Substitutions in a helical minibinder against an integron gene cassette protein

The target is a bacterial protein encoded by an integron gene cassette, or possibly one domain of it. Its site combines an amino-terminal helix, nonpolar strand residues and several loops, including one near the carboxyl terminus. The binder is an 82-residue helical miniprotein.

Target sequence: MSEVILAASSCRTSITETIQSASSGATIGANGWGCEVSAGSGTKYVNSIVTNASNPGVTLGGMVTATAQNIAEGANGTVSLAPCDAAATTFSACLQPALGTTVNSWVCGPGKTGTAVLAKFLPGSCRAV

Starting binder sequence: SDIAEKLLEILAEFLEEESEDDEESRGFAEALYEHVKDAFENGDKEDVKSLAAIIGIVYGPAESESRDEVLKLFAEAYKEMS

A model of the two together, with the target as the first chain:
Amino acid sequence: MSEVILAASSCRTSITETIQSASSGATIGANGWGCEVSAGSGTKYVNSIVTNASNPGVTLGGMVTATAQNIAEGANGTVSLAPCDAAATTFSACLQPALGTTVNSWVCGPGKTGTAVLAKFLPGSCRAV
Amino acid sequence: SDIAEKLLEILAEFLEEESEDDEESRGFAEALYEHVKDAFENGDKEDVKSLAAIIGIVYGPAESESRDEVLKLFAEAYKEMS
């Protein structure tokens, strides 16, 4: 069995499956979602992928922040992605779904931590603030 | 491989579709495309994995059959790399 299945091991997929299968009382700490990349283990294009702790019903719970590097001059930096219990267009409107429930949507945008990628380089679907 | 060539074709279409019609957005997408192409040509599995992660994060919110196909083909092509 391959250690990594790209589509199944993406942070979006890993966090979705974990939120939908976990018991309501489960504790999931920062970097506890299984898709993270330590800064010391980064590749040419990804310095790190870090995740926030589970925090059901609160903003930024389960948020993923990737630090991209060597993509293009002026276009490197962080991008954040967070799971939402309802459709949201901003990170502040995006509340982490309760454990054991469906992930309704995701918000994506310039990173909420680190030095963010400038929004003009990102697709329109990844420009939430 | 044939799967990697199919991925590159579909990826190019997907990234063009999802990019804004301006130099910065298109340039970012084009850079990612070329990096994926280079990683497959050099047989660099870790670069393929990390570029798939970036693409899945940045373009993953897109609601399209192309996105699902791209991610599936990344996984299949990655498995074929020796």

Every structure and outcome here comes from computer prediction, and none has been confirmed by experiment.

At the start, the binder's second and third helices cover the target's Tyr45, Val46, Ile71, Val79 and Phe121, while a binder loop reaches the target's Gly124. Each design is made from the baseline, the best design so far, and compared with it. Substitutions are always in the binder, and the baseline stays the same unless a design scores above it.

1. With valine in place of Phe74, in the fourth helix, the design scores below the baseline. The phenylalanine has no steady contact with the target, whereas the valine rests against the target's Ser9. Elsewhere, the binder's Glu20 loses its hydrogen bond to the target's Gly124 backbone, and its Val58 leaves the target's Val79, although some new contacts form. The large ring may support the binder's own helix packing, so that shrinking it disturbs distant parts of the interface.

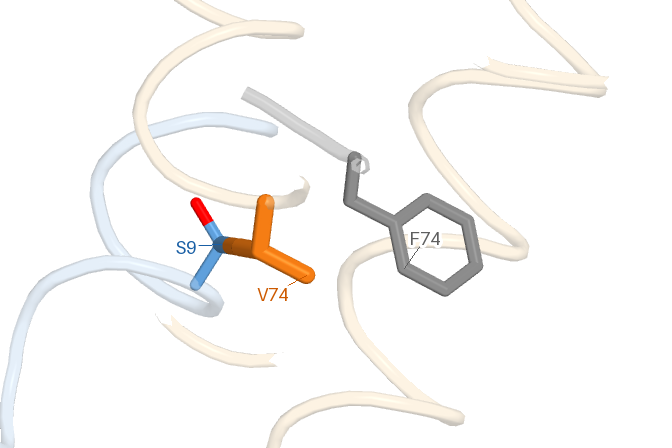
Valine in place of Phe74 near the target's Ser9, with the old binder laid onto the new pose; in the close-ups, old side chains are gray, new ones orange and target residues blue. Throughout, dashed lines are the polar contacts of just the one model drawn; some don't hold up in repeat predictions, and the text doesn't count them.

2. Tyrosine in place of Leu51, in the third helix, is expected to give a far weaker binder. The leucine lies against the target's Tyr45, but with tyrosine the complex can no longer be modelled with confidence. A plausible inference is that this space suits a branched aliphatic side chain and cannot take a longer, rigid ring with a polar tip.

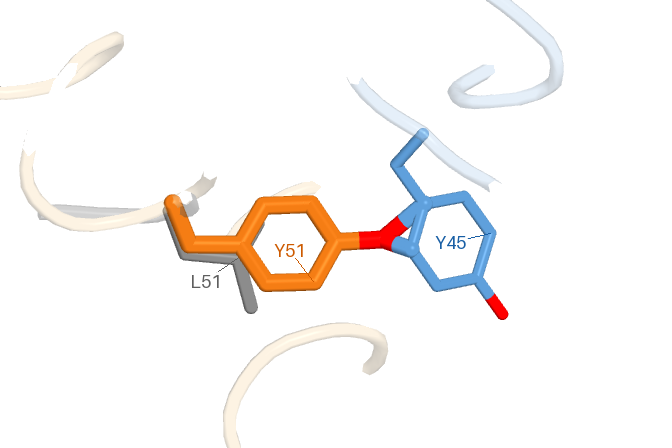
Tyrosine in place of Leu51, shown with the target's Tyr45.

3. Isoleucine in place of Ala31 and arginine in place of Val58 together score far below the baseline. In the second helix, Ala31 sits against the target's Ile71, which the bulkier isoleucine only grazes. In the third, Val58 meets the target's Val79, Leu122 and Pro123. The arginine keeps Val79 and Leu122, reaches Val117 and hydrogen-bonds to the Ala75 backbone, but gives up Pro123. The binder's Leu32 also loses the target's Ile71. Burying a charge among nonpolar groups could be costly, as could crowding at position 31, and this design cannot separate the two.

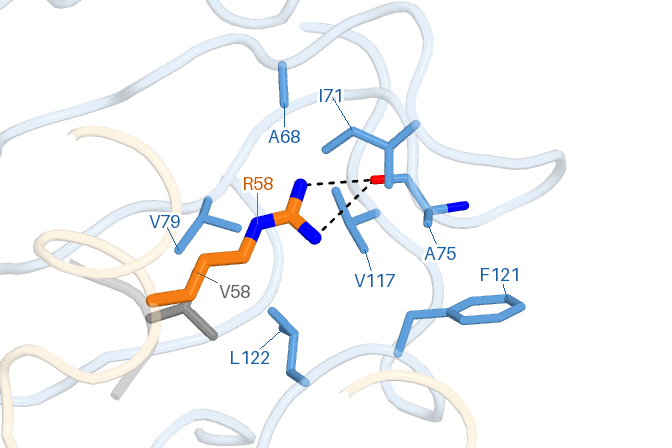
Arginine in place of Val58, with target residues including Ala75, Val79, Val117 and Leu122.

4. Asparagine in place of His35, in the second helix, scores about level with the baseline. The histidine lies against the target's Tyr45 and Ile71 and forms hydrogen bonds with Tyr45 and the backbone of Asn70 and Ile71. Asparagine retains the Tyr45 packing and the bond to the Ile71 backbone, while the binder's Asp22 gains a salt bridge to the target's Arg127. A compact amide appears able to do the essential work of the ring. The histidine stays.

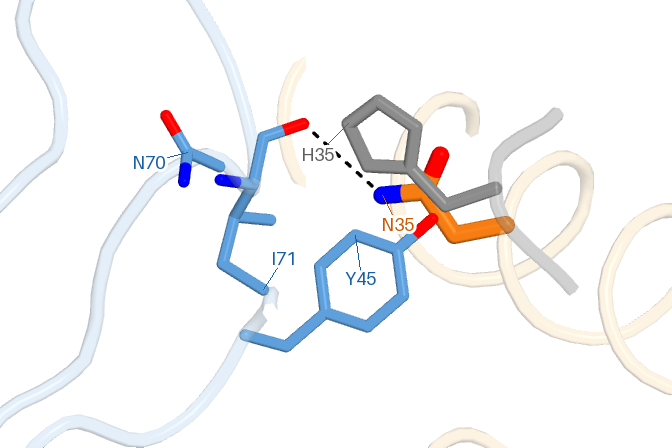
Asparagine in place of His35, beside the target's Tyr45, Asn70 and Ile71.

5. The design with glutamate in place of Leu32 and isoleucine in place of Lys49 is expected to be a much weaker binder. In the baseline, Leu32 of the second helix covers the target's Ile71, and Lys49 of the third only brushes the target's Val4. The variant has no reliable predicted placement. A carboxylate is a poor partner for an isoleucine, which makes position 32 a reasonable suspect, but the substitution at 49 may contribute.

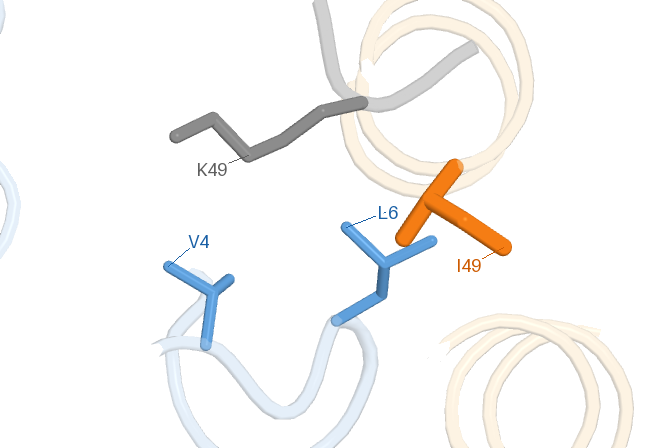
Isoleucine in place of Lys49 near the target's Val4 and Leu6, with the variant laid onto the earlier design's pose.

6. Alanine in place of Lys49, on its own, is expected to make a stronger binder. Where the lysine barely reaches the target's Val4, the alanine nestles against Ser2, Ile5 and Leu6 of the same target helix. The binder's Ala53 now meets the target's Ala8, and its Glu46 meets Thr43, at the price of some contact with the target's Val79 and Leu122. Removing a long, charged side chain probably lets the two helices fit together more closely. This design becomes the baseline.

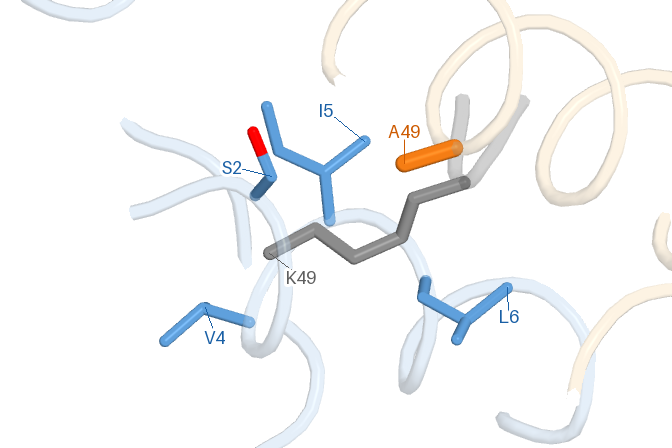
Alanine in place of Lys49, against the target's Ser2, Val4, Ile5 and Leu6.

7. Serine in place of Asp22, in the loop before the second helix, leaves the score essentially unchanged. The aspartate only skims the target's Lys120 and Arg127, while the serine hydrogen-bonds to the Lys120 backbone. The binder's Asp21 forms a salt bridge with Arg127, but its Glu20 lets go of the target's Gly124. The loop seems to exchange one set of contacts for another of similar worth.

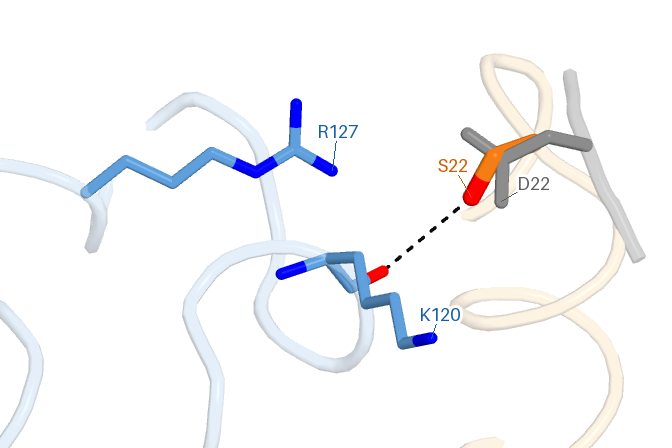
Serine in place of Asp22, near the target's Lys120 and Arg127.

8. With lysine in place of Glu20, in the same loop, the design scores below the baseline. The glutamate touches the target's Gly124 and hydrogen-bonds to its backbone, whereas the lysine finds no steady partner. A new salt bridge between the binder's Asp22 and the target's Arg127 does not compensate. Since design 7 loses the Gly124 contact without penalty, charge may matter more here: an acid suits a region carrying the target's Lys120 and Arg127.

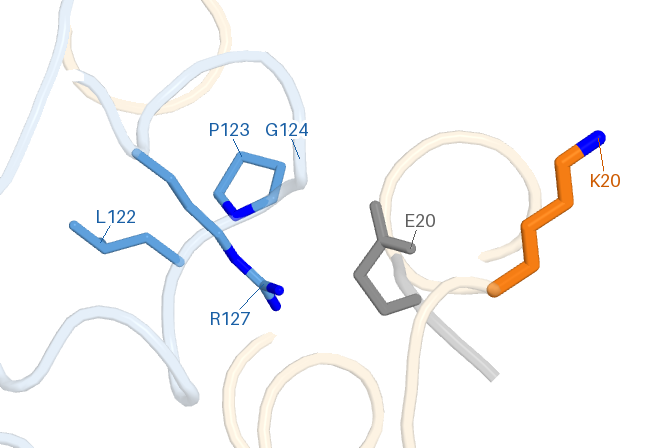
Lysine in place of Glu20, with the target's Leu122, Pro123, Gly124 and Arg127.

9. Alanine in place of Val58, combined with phenylalanine in place of Arg67, is expected to yield a weaker binder. The valine packs against the target's Val79 and Pro123, which the alanine scarcely reaches, and the binder's Ile57 loses the target's Leu81. In the fourth helix, phenylalanine removes a positive charge close to the target's Arg12 and makes only glancing contact there. An underfilled hollow at 58 could outweigh any relief of repulsion, though neither substitution is tested alone.

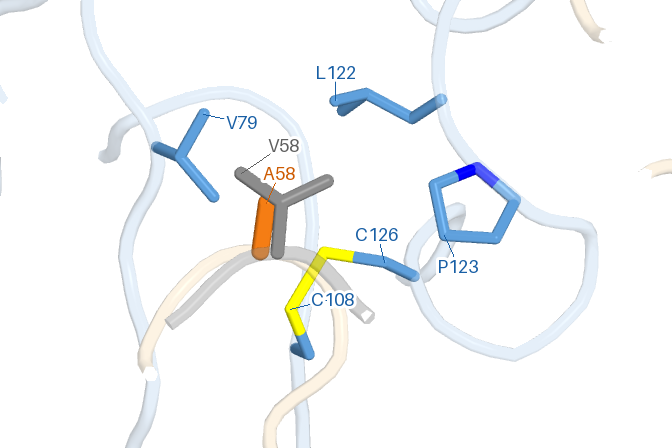
Alanine in place of Val58, among the target's Val79, Cys108, Leu122, Pro123 and Cys126.

10. Methionine in place of Asp22 scores about the same as the baseline. Its flexible side chain lies along the target's Lys120 and Arg127, which the aspartate hardly touches. As with serine, the binder's Asp21 pairs with Arg127 and its Glu20 leaves the target's Gly124. Acidic, small polar and nonpolar residues all fare alike here, suggesting a tolerant position at the rim of the interface.

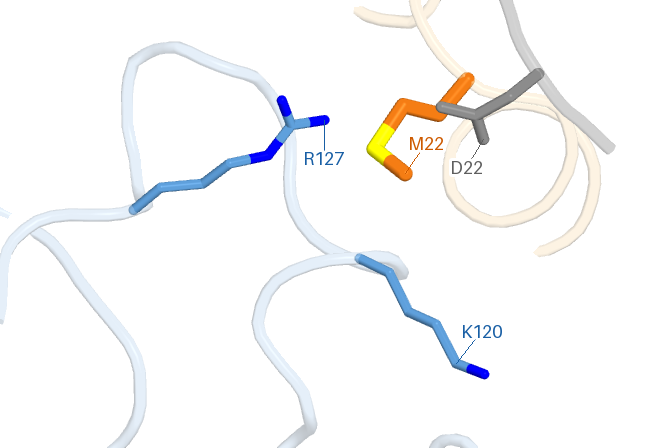
Methionine in place of Asp22, alongside the target's Lys120 and Arg127.

11. Aspartate in place of Glu24 and glycine in place of Ala75 make no appreciable difference to the score. In the second helix, the aspartate keeps the glutamate's packing against the target's Lys120 and Phe121 and adds a salt bridge to Lys120. In the fourth, position 75 is marginal to the target's Leu6 before and after, and the binder's Leu71 slips off the target's Ser9. An exposed salt bridge may be worth little, or its benefit may be offset by glycine loosening the helix.

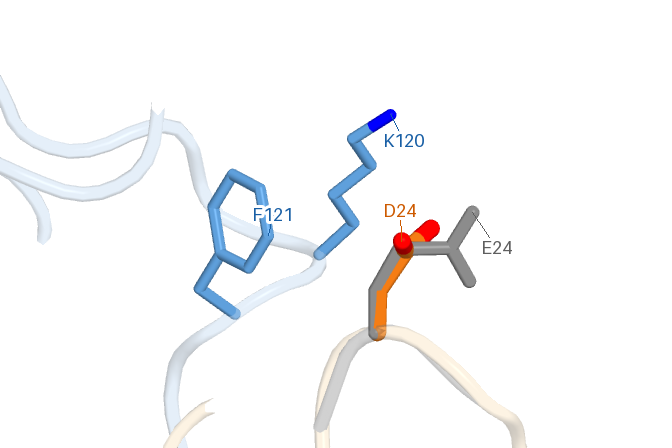
Aspartate in place of Glu24, next to the target's Lys120 and Phe121.

12. Glycine in place of Glu20, together with methionine in place of Ala53, scores below the baseline. Like lysine earlier, the glycine removes the loop's acid and has no steady target contact. In the third helix, the methionine extends the alanine's contact with the target's Ala8 to Val4, Val46 and Ile49. However, the binder's Ala49 loses the target's Ser2 and Leu6, and its Val58 loses Val79. The methionine may wedge the helices apart, but the missing glutamate could also account for the decline.

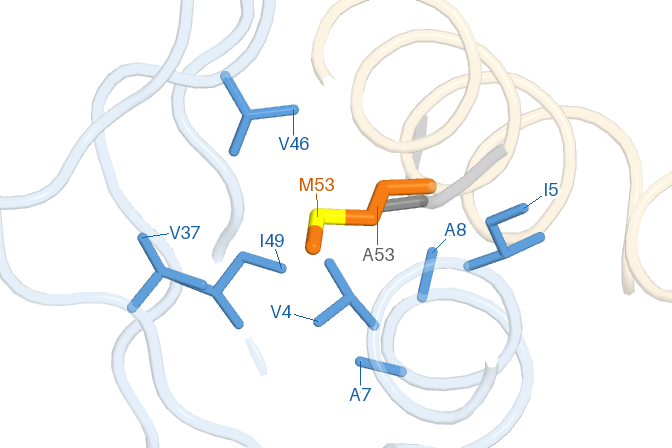
Methionine in place of Ala53, among target residues including Val4, Ala8, Val46 and Ile49.

13. With arginine in place of Lys37 and phenylalanine in place of Arg67, the design is expected to be a stronger binder. Position 37, in the second helix, has no steady target contact with either side chain. At 67, a like charge near the target's Arg12 gives way to a neutral ring that lightly touches Ser9 and Arg12. Relief of repulsion is a plausible reason, and would imply that Ala58 is the liability in design 9, but a contribution from Arg37 cannot be excluded. Both substitutions enter the baseline.

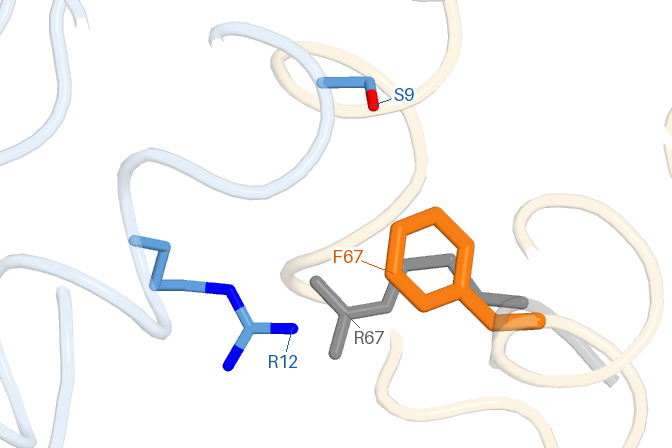
Phenylalanine in place of Arg67, near the target's Ser9 and Arg12.

14. Lysine in place of His35 scores far below the baseline. It still lies against the target's Tyr45 and Ile71, but the histidine's hydrogen bonds to Tyr45 and the Asn70 and Ile71 backbone all disappear. A salt bridge gained between the binder's Asp47 and the target's Lys44 does not rescue it. Asparagine is tolerated here and keeps the Ile71 backbone bond, so the position probably needs a compact, neutral hydrogen-bonding group.

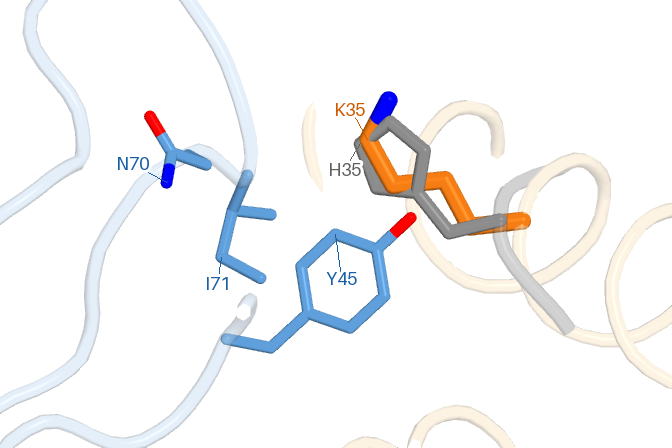
Lysine in place of His35, beside the target's Tyr45, Asn70 and Ile71.

15. Pairing lysine in place of His35 with alanine in place of Val58 is expected to give a much weaker binder. The lysine again keeps the packing and forfeits the hydrogen bonds. The alanine falls short of proper contact with the target's Val79 and Pro123, and the binder's Ile57 again loses the target's Leu81. Salt bridges to the target's Lys44 and Lys120 appear, to no evident benefit. Because Lys35 alone causes a large drop, the alanine's share is uncertain.

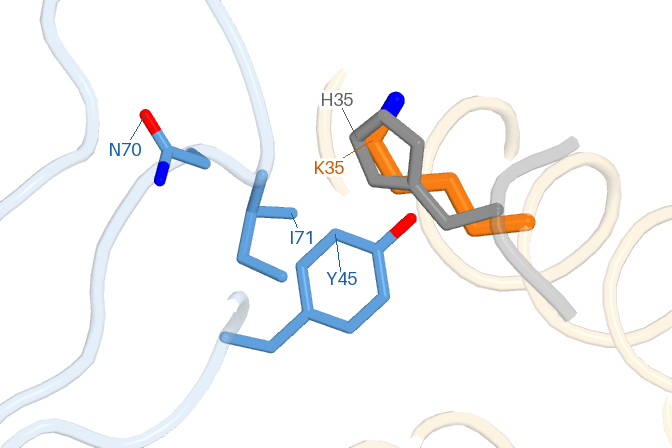
Lysine in place of His35 in the doubly substituted design, with the target's Tyr45, Asn70 and Ile71.

16. Valine in place of Ile57, in the third helix, scores below the baseline. The isoleucine reaches the target's strand residues Ile49, Ala66 and Leu81. The valine keeps Ala66 and Leu81 and picks up Val79, but no longer reaches Ile49. Although the chemistry is conserved, being one carbon shorter seems to leave this nonpolar patch less well filled.

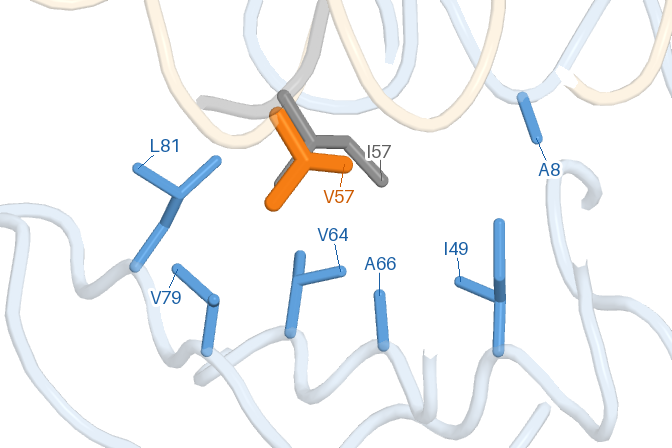
Valine in place of Ile57, with target residues including Ile49, Ala66, Val79 and Leu81.

The best design overall is design 13, which carries arginine in place of Lys37, alanine in place of Lys49 and phenylalanine in place of Arg67. It scores far above the starting binder, and its interface is predicted with confidence.

Final binder sequence: SDIAEKLLEILAEFLEEESEDDEESRGFAEALYEHVRDAFENGDKEDVASLAAIIGIVYGPAESESFDEVLKLFAEAYKEMS

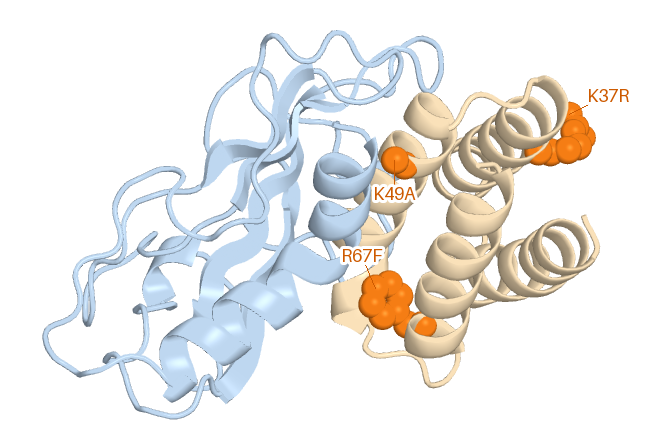
The final complex, with the target in pale blue, the binder in pale orange and the side chains that differ from the start as orange spheres.

Against this target, the predictions favor a closely fitted nonpolar interface. The binder's Phe28, Ala31 and Leu32 cover the target's Ile71, and its Leu51 and Ile54 cover Tyr45. Isoleucine at binder position 57 and valine at 58 suit the target's nonpolar strands and Pro123. Position 35 favors histidine or asparagine, able to hydrogen-bond to the target's Ile71 backbone. Facing the target's amino-terminal helix, alanine is favored at 49 and perhaps at 53. An acid at 20 and probably an uncharged residue at 67 suit the target's nearby positive charges, while position 22 is permissive.

The predictions argue against lysine at binder positions 20 or 35, tyrosine at 51, and valine at 57 or 74. Less certainly, because the evidence comes from paired substitutions, they disfavor a charge at 32 or 58 and alanine at 58. Extra salt bridges at the rim are not predicted to make up for lost packing or hydrogen bonding at the center.